# A nanobody against a stress-response barrel protein

A methionine sat in a loop between a lysine-bearing helix and a strand, offering a flexible, oily side chain for a binder to pack against. It belonged to our target, a stress-response A/B barrel domain-containing protein from Litoribrevibacter. Every structure and binding change here came from computer prediction, with nothing measured at the bench.

The target sequence: MKKLMLILVMSCFGAGCANWPEASNQALNQTSVERAPKEEMKGRVQHVVLIWFKSDVSEQYIKKVTDETKQLTHIPGVITVNAGQAIPSDRPMVDDSFDLGVTMTFDSVADMKAYVNHPEHKAFLKRYIMGKVEKLSIFDFQ

The starting nanobody: QVQLVETGGGLVQPGGSLRLSCTASGFTSHHNFMTWYRQAPGKQRELVAVIFLDSDVTNYTDSVRGRFTISRDNTKNMVYLQMNSLKPEDTAVYYCNVSGSDSWGQGTQVTVSS

The predicted pose of the binder on its target:
């Protein structure tokens, strides 16, 4: 229902965009503004890490690292941490080959850089990551 | 399609030093860390040292900690292993590798013998 209304608003008009009044667009904009943008419009940073562990690493170890990753929320400047395993997919465009996905948010690039250099983060890397991981992919955006 | 070239090996007496170099080509900024391994005759390849390419975080296997130092030159895509206080047990072929690569170089022989 929400997608149908958005499609109708977005695709409404060659000449006929007048069929969706500004109130319809304003309601979508107001809903978006009130719900999502209040705090995230300040350029909040999204930090995404995908991890492939070495083949000799157990699933039990990966679950342990997943749980320990969630504790990184205690590092100053970290707003949120989410961590979990890849969801298997039959869609060819979905890369579900990683073992552990991590998302973190920060108020600024400076806060993210402070996190990267924080002693607790470095200790986490030494304890759980270095020597166990085959590959990392890291994506940062705002 | 990563290509790795290890250099700097040789014959050295116990207590001596060597500096190994690894030149990597064909990798991108998505390769996050580089690792030195070694393989002694009849043994499995073992991790020696690792460095994250976008930070100063390093780690070592216990038998080399305090004697070996991994470092890199960001401008030349080169990684080094400074090996001090060498022991006969350090005798091996040394290899470097990058994260996510199945490719291996020829390695460089280190022999520690009186």
């Amino acid at each position: 229902m929400k997608k149908l209304m958005l499609i109708l608003v977005m695709s409404c008009f060659g000449a006929g965009c007048a069929n969706w009044p500004e109130a319809s667009n304003q309601a979508l904009n107001q809903t978006s503004v009130e719900r999502a943008p209040k705090e995230e419009m300040k350029g909040r940073v999204q930090h995404v890490v995908l991890i492939w562990f070495k083949s000799d690493v157990s699933e039990q170890y990966i679950k342990k690292v997943t749980d320990e990753t969630k504790q990184l929320t205690h590092i100053p400047g970290v707003i949120t941490v989410n961590a979990g395993q890849a969801i298997p997919s039959d869609r060819p465009m979905v890369d579900d080959s990683f073992d552990l996905g991590v998302t973190m948010t920060f108020d600024s690039v400076a806060d993210m850089k402070a996190y990267v250099n924080h002693p607790e983060h470095k200790a986490f890397l030494k304890r759980y990551i270095m020597g166990k991981v085959e590959k990392l992919s890291i994506f940062d955006f705002q | 399609q990563v290509q790795l070239v290890e250099t700097g090996g040789g014959l050295v007496q116990p207590g001596g030093s060597l500096r190994l170099s690894c030149t990597a080509s064909g990798f991108t900024s998505h390769h996050n860390f580089m690792t030195w391994y070694r393989q002694a005759p009849g043994k499995q390849r073992e991790l020696v040292a690792v460095i994250f390419l976008d930070s100063d975080v390093t780690n070592y296997t216990d038998s080399v900690r305090g004697r070996f130092t991994i470092s890199r030159d960001n401008t030349k895509n080169m990684v080094y292993l400074q090996m001090n206080s060498l022991k006969p047990e350090d005798t091996a072929v040394y290899y470097c590798n990058v994260s996510g690569s199945d490719s291996w170089g020829q390695g460089t022989q280190v022999t520690v013998s009186s």

Numbering runs sequentially along each chain, not by an antibody scheme. Each candidate was made by mutating the working design, the best nanobody so far, and was compared with it.

## 1. His31→Tyr

We began in CDR1, where His31 had no steady contact with the target. Tyrosine was predicted to be tolerated, without benefit, so the working design stood. The new ring found no lasting partner either, probably explaining the indifference.

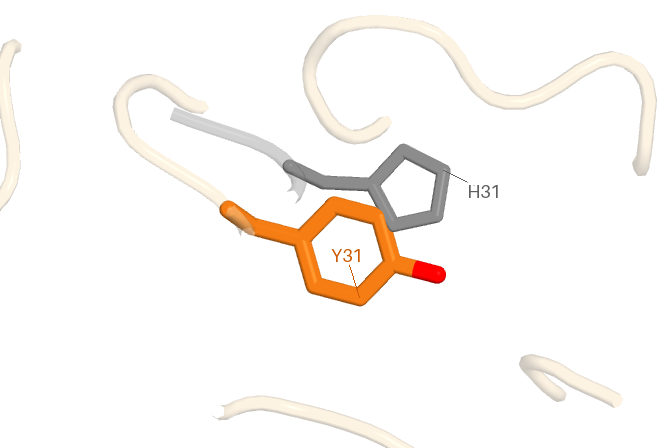
His31→Tyr, with no target residue near enough to draw; close-ups show old side chains in gray, new ones in orange and target residues in blue. Each close-up shows one of several predicted models, with close polar atoms joined by dashes; the description keeps to bonds found in a majority of the models.

## 2. Ser99→Val

Ser99, in CDR3, only grazed the target's Glu134 and Lys135. With valine, predicted affinity was about the same, and we kept serine. Valine packed against Glu134, but the nanobody's Gly100 lost its backbone hydrogen bond to that residue, so gain and loss may have cancelled.

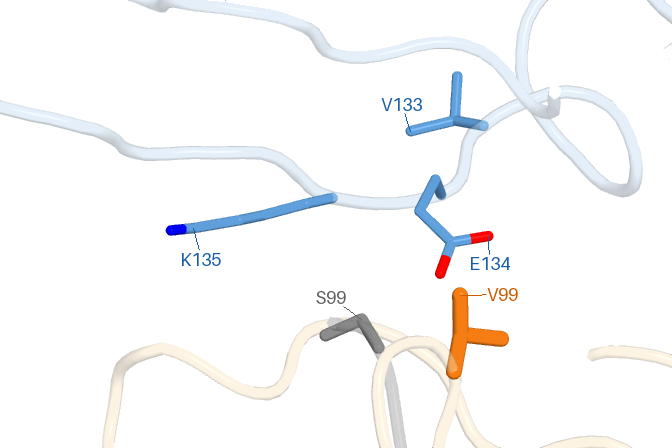
Ser99→Val beside target Val133, Glu134 and Lys135.

## 3. Phe52→Val

Phe52, in CDR2, lay across the target's hydrophobic Leu125, Met130 and Leu136. The mutation was predicted to be neutral and was not adopted. Valine reached only Met130, and the contacts did not explain why that loss cost so little here.

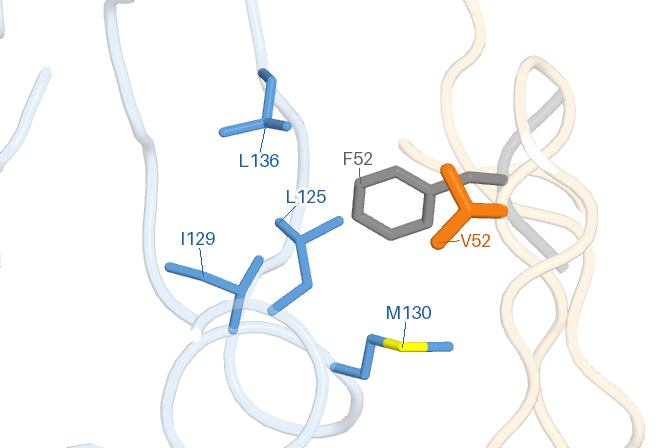
Phe52→Val with target Leu125, Ile129, Met130 and Leu136.

## 4. Gly100→Tyr

Gly100, in CDR3, made a backbone-to-backbone hydrogen bond with the target's Glu134. This candidate badly underperformed in silico and had no reliable docked arrangement. Having no side chain, glycine can approach closely and bend unusually, and tyrosine may have prevented either.

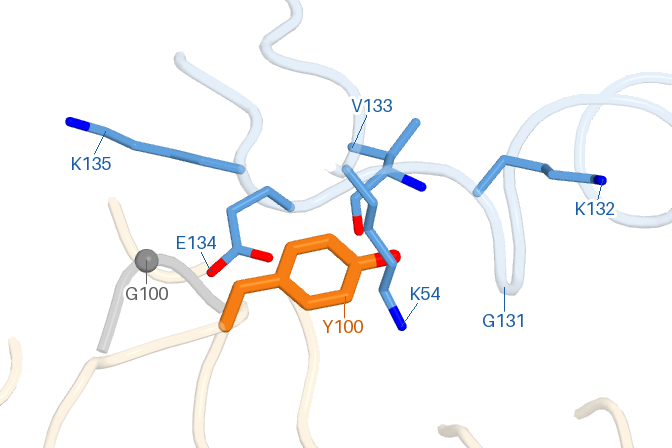
Gly100→Tyr overlaid on the earlier pose, near target Lys54 and Gly131 through Lys135.

## 5. Phe33→Met

Phe33, in CDR1, rested against the target's Val133. Methionine was predicted to impair binding, and we kept phenylalanine. The complex could not be placed with confidence, but perhaps a flexible chain supported this contact less well than a flat, rigid ring.

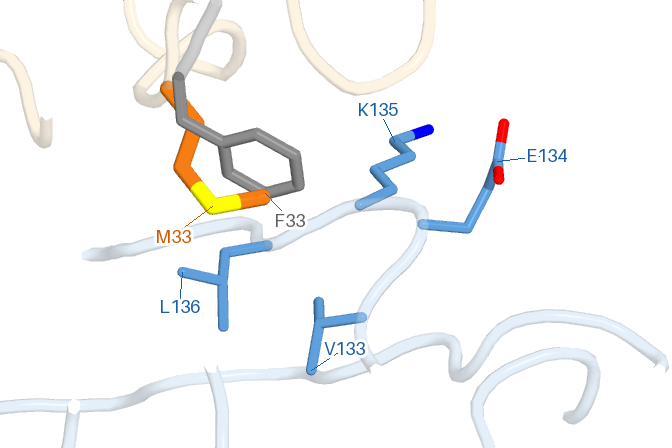
Phe33→Met beside target Val133, Glu134, Lys135 and Leu136.

## 6. Thr58→Tyr

Thr58, in CDR2, brushed the target's Lys126 and Met130. The tyrosine candidate outperformed the starting nanobody in silico and became the working design. Its contacts offered no explanation: tyrosine touched the same residues just as lightly, while neighboring Asn59 stopped packing on Met130.

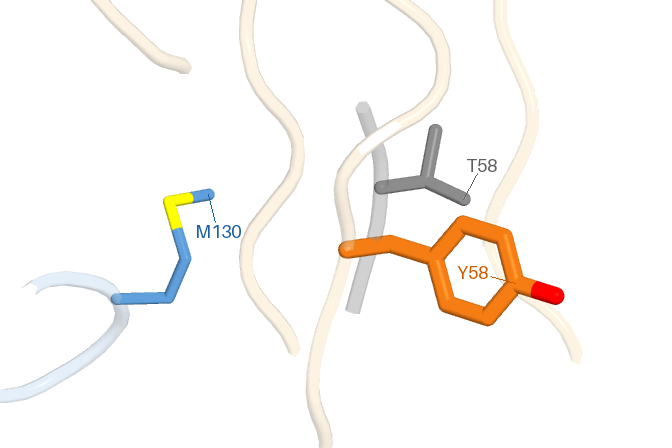
Thr58→Tyr near target Met130.

## 7. Asn59→Trp

Asn59, in CDR2, now packed against the target's Lys126 and hydrogen-bonded to its backbone. Predicted affinity was far lower with tryptophan, which was set aside. No trustworthy pose emerged. In these surroundings, the large ring may have displaced a useful polar contact without finding a good fit.

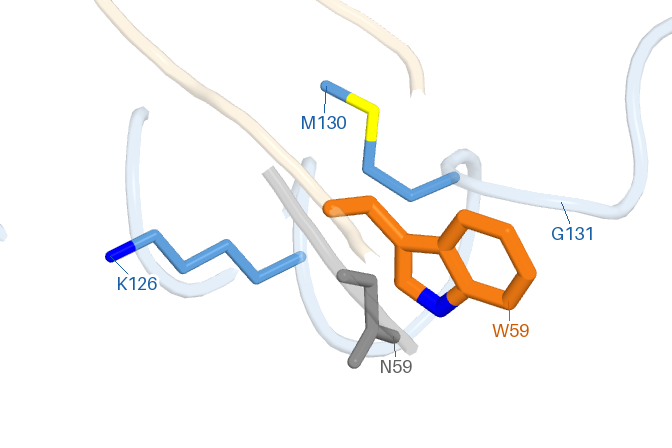
Asn59→Trp with target Lys126, Met130 and Gly131.

## 8. Asn32→Val/Val50→Tyr/Asp56→Trp

In CDR1, Asn32 packed on the target's Leu136 and hydrogen-bonded to its backbone. In CDR2, Val50 touched target Met130, and Asp56 formed a salt bridge with target Lys122. Together, the mutations were predicted to be severely damaging, leaving no dependable pose, and were dropped. Lost polar contacts or added bulk could have been responsible, but no one mutation could be blamed.

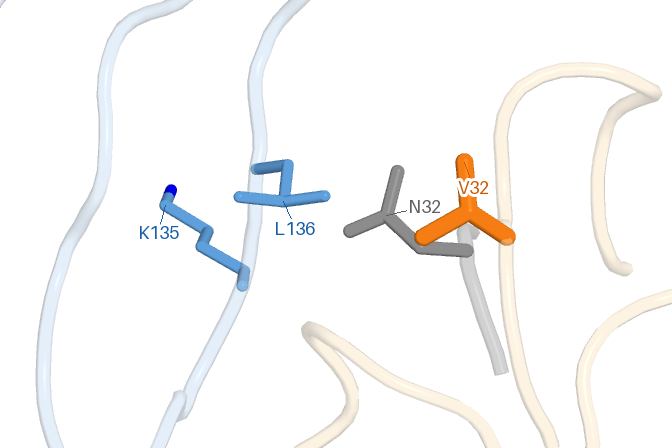
Asn32→Val overlaid on the earlier pose, beside target Lys135 and Leu136.

## 9. His31→Tyr/Val50→Glu/Ser55→Asn

Neither His31 in CDR1 nor Ser55 in CDR2 held a steady contact, while Val50 leaned on the target's Met130. The combination was predicted to improve binding, and all three mutations entered the working design.

Tyr31 remained unengaged. Glu50 kept the Met130 packing and added a hydrogen bond to the backbone of target Gly131. Asn55 hydrogen-bonded to the backbone of target Val116, packed on Lys122 and bonded to that lysine through its own backbone. Meanwhile, Asp56 lost its salt bridge, framework Leu47 left Gly131, and Asn59 traded its Lys126 hydrogen bond for packing on Met130. The new hydrogen bonds plausibly outweighed the losses, though the credit belonged to the set.

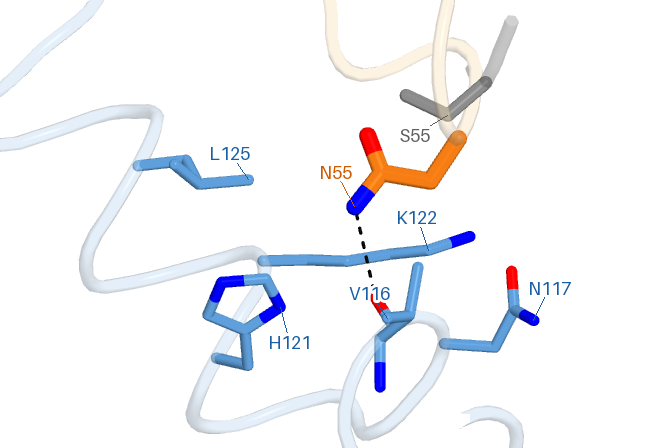
Ser55→Asn with target Val116, Asn117, His121, Lys122 and Leu125.

## 10. Glu50→Lys

Glu50 packed on the target's Met130 and hydrogen-bonded to the Gly131 backbone. Reversing its charge was predicted to impair binding sharply, so glutamate stayed. The pose became uncertain. Lysine cannot accept a hydrogen bond as glutamate does, and nearby target lysines may have repelled it.

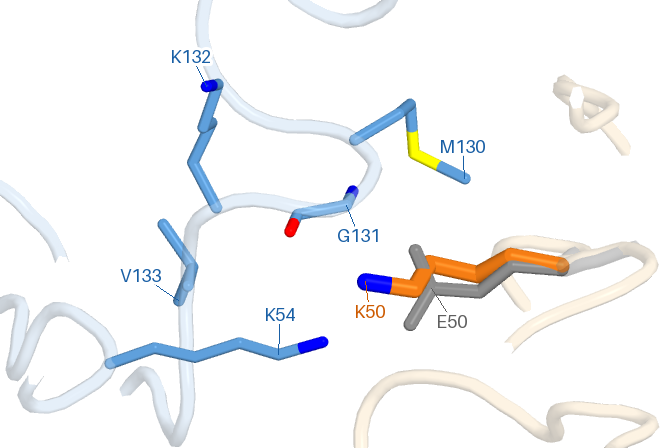
Glu50→Lys overlaid on the earlier pose, near target Lys54, Met130, Gly131, Lys132 and Val133.

## 11. Val57→Pro

Val57, in CDR2, nestled among the target's Lys122, Leu125, Lys126 and Met130. The proline candidate underperformed by a wide margin in silico and was discarded without a credible pose. Proline restricts the backbone and removes its amide hydrogen, so it may have distorted this closely packed stretch.

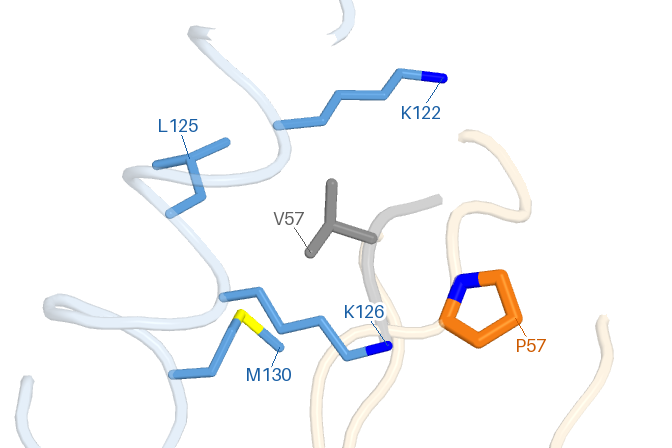
Val57→Pro overlaid on the earlier pose, with target Lys122, Leu125, Lys126 and Met130.

## 12. Asn55→Asp

Asn55 engaged the backbone of target Val116 and lay against Lys122. With the similarly sized aspartate, predicted affinity was lower, and asparagine remained. Aspartate only skimmed the target's Val116, Asn117, Lys122 and Leu125. It probably lacked the donor needed to bond to a backbone carbonyl, and its charge earned no salt bridge in return.

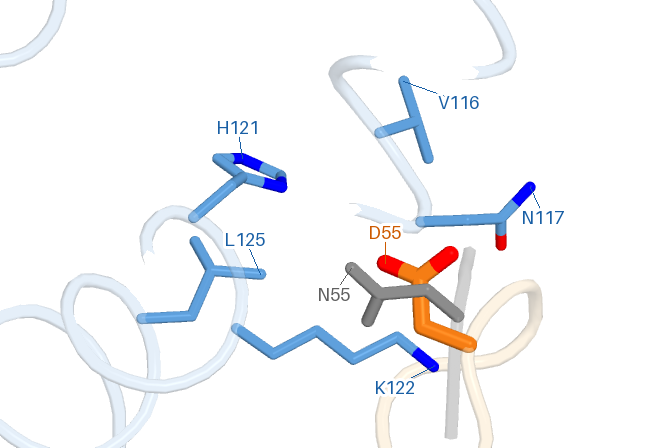
Asn55→Asp with target Val116, Asn117, His121, Lys122 and Leu125.

## 13. Asn59→Trp

This mutation returned in a changed setting, with Asn59 packing on the target's Met130 and no longer bonded to Lys126. Here tryptophan was predicted to be advantageous, and it joined the working design. The ring covered target Met130 and Gly131, while the nanobody's Leu47 regained Gly131 and Ser99 packed on target Lys135. The mutations from candidate 9 had apparently created a setting where tryptophan could add surface without sacrificing a hydrogen bond.

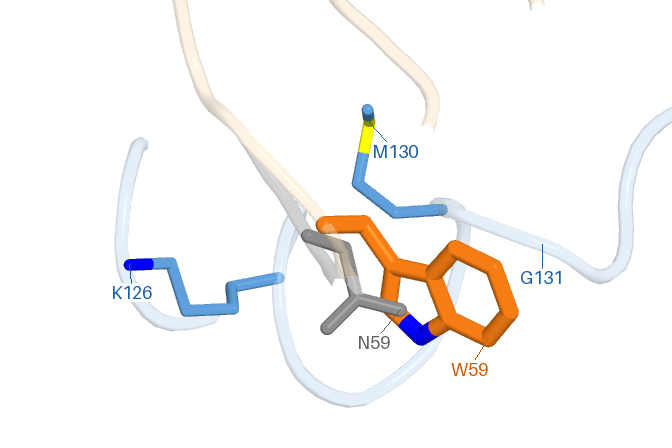
Asn59→Trp with target Lys126, Met130 and Gly131.

## 14. Ser29→Ala/Phe52→Val/Asp54→Leu

Ser29, in CDR1, had no stable partner. In CDR2, Phe52 spanned the target's Leu125, Met130 and Leu136, and Asp54 grazed target Val116. This candidate was predicted to impair binding greatly and was not kept.

Ala29 and Leu54 were no more engaged than their predecessors, and Val52 retained only Met130. The nanobody's His30 and Asn32 picked up packing on target Ser137 and Ile138, respectively, but Asn32 lost its Leu136 hydrogen bond and Ser99 left Lys135. The missing ring was a plausible cause, though this combination could not isolate it.

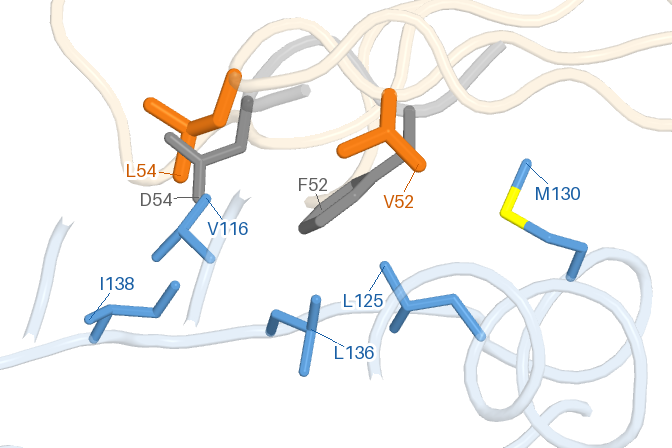
Phe52→Val/Asp54→Leu with target Val116, Leu125, Met130, Leu136 and Ile138.

## 15. Phe52→Val

Next, the ring spanning target Leu125, Met130 and Leu136 was replaced on its own. Predicted affinity was much lower, so phenylalanine stayed. Valine again reached only Met130, and this mutation alone sufficed for a large loss. Since it had been tolerated in candidate 3, the remodelled interface had probably come to depend more on the ring.

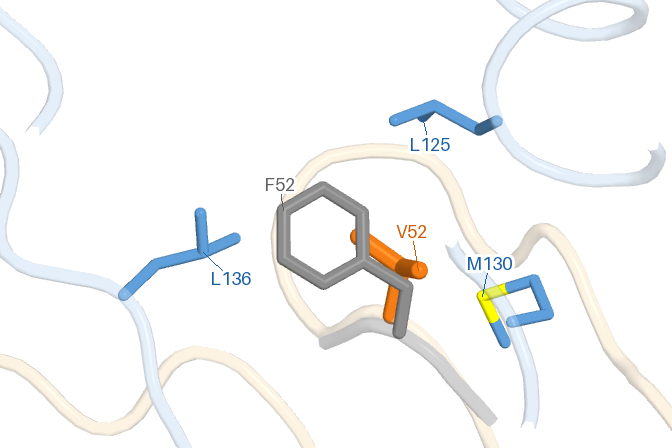
Phe52→Val with target Leu125, Met130 and Leu136.

## 16. Tyr58→Thr

Tyr58 still only brushed the target's Lys126 and Met130. Restoring threonine left predicted affinity essentially unchanged, and the working design kept tyrosine. Thr58 made a backbone hydrogen bond to Lys126. Whatever tyrosine had contributed earlier seemed dispensable by now.

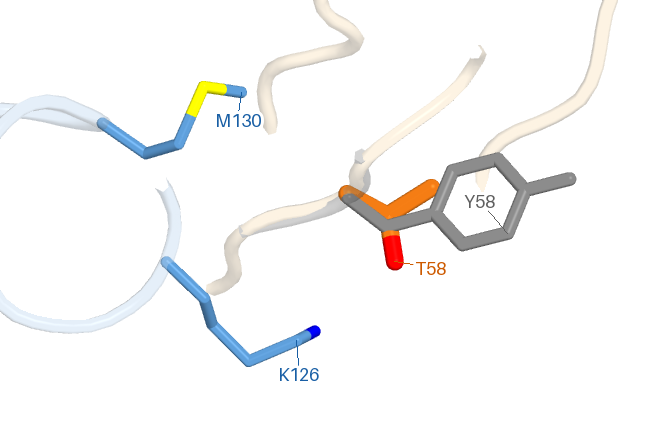
Tyr58→Thr near target Lys126 and Met130, with the old binder overlaid on the new pose.

## The resulting design

The best design was candidate 13, carrying His31→Tyr/Val50→Glu/Ser55→Asn/Thr58→Tyr/Asn59→Trp. It far outperformed the starting nanobody in silico, and its interface was predicted with confidence.

Its sequence: QVQLVETGGGLVQPGGSLRLSCTASGFTSHYNFMTWYRQAPGKQRELVAEIFLDNDVYWYTDSVRGRFTISRDNTKNMVYLQMNSLKPEDTAVYYCNVSGSDSWGQGTQVTVSS

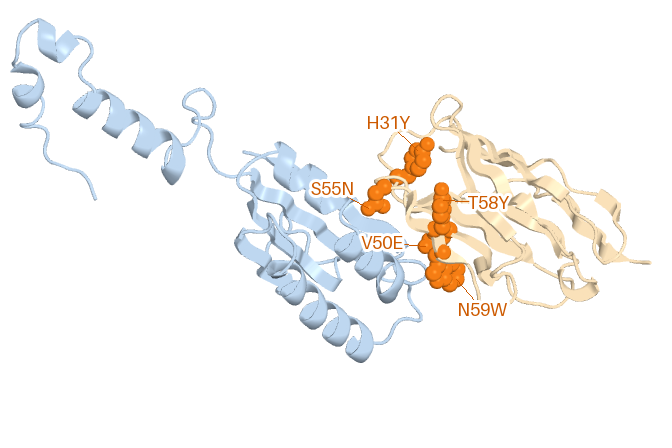
The whole final complex, with the target pale blue, the nanobody pale orange and side chains differing from the start as orange spheres.

## What this target wanted

The predictions favored a hydrophobic enclosure around target Met130, built mainly from CDR2. The nanobody's aromatic Phe52 reached across to Leu125 and Leu136, compact Val57 fitted against the helix, and Phe33 covered Met130 and Val133. Trp59 extended the packing to Gly131, but helped only after nearby positions had changed.

Around that core, the models favored hydrogen bonds to the target's backbone: Asn32 to Leu136, acidic Glu50 to Gly131 and neutral Asn55 to Val116. Of these, Asn32 was never mutated alone. Nanobody positions 31 and 99, and eventually 58, tolerated the alternatives tried.

The predictions argued against lysine at nanobody position 50, aspartate at 55, proline at 57, methionine at 33 and bulk in place of Gly100. They also disfavored shrinking Phe52 once the surrounding interface had developed.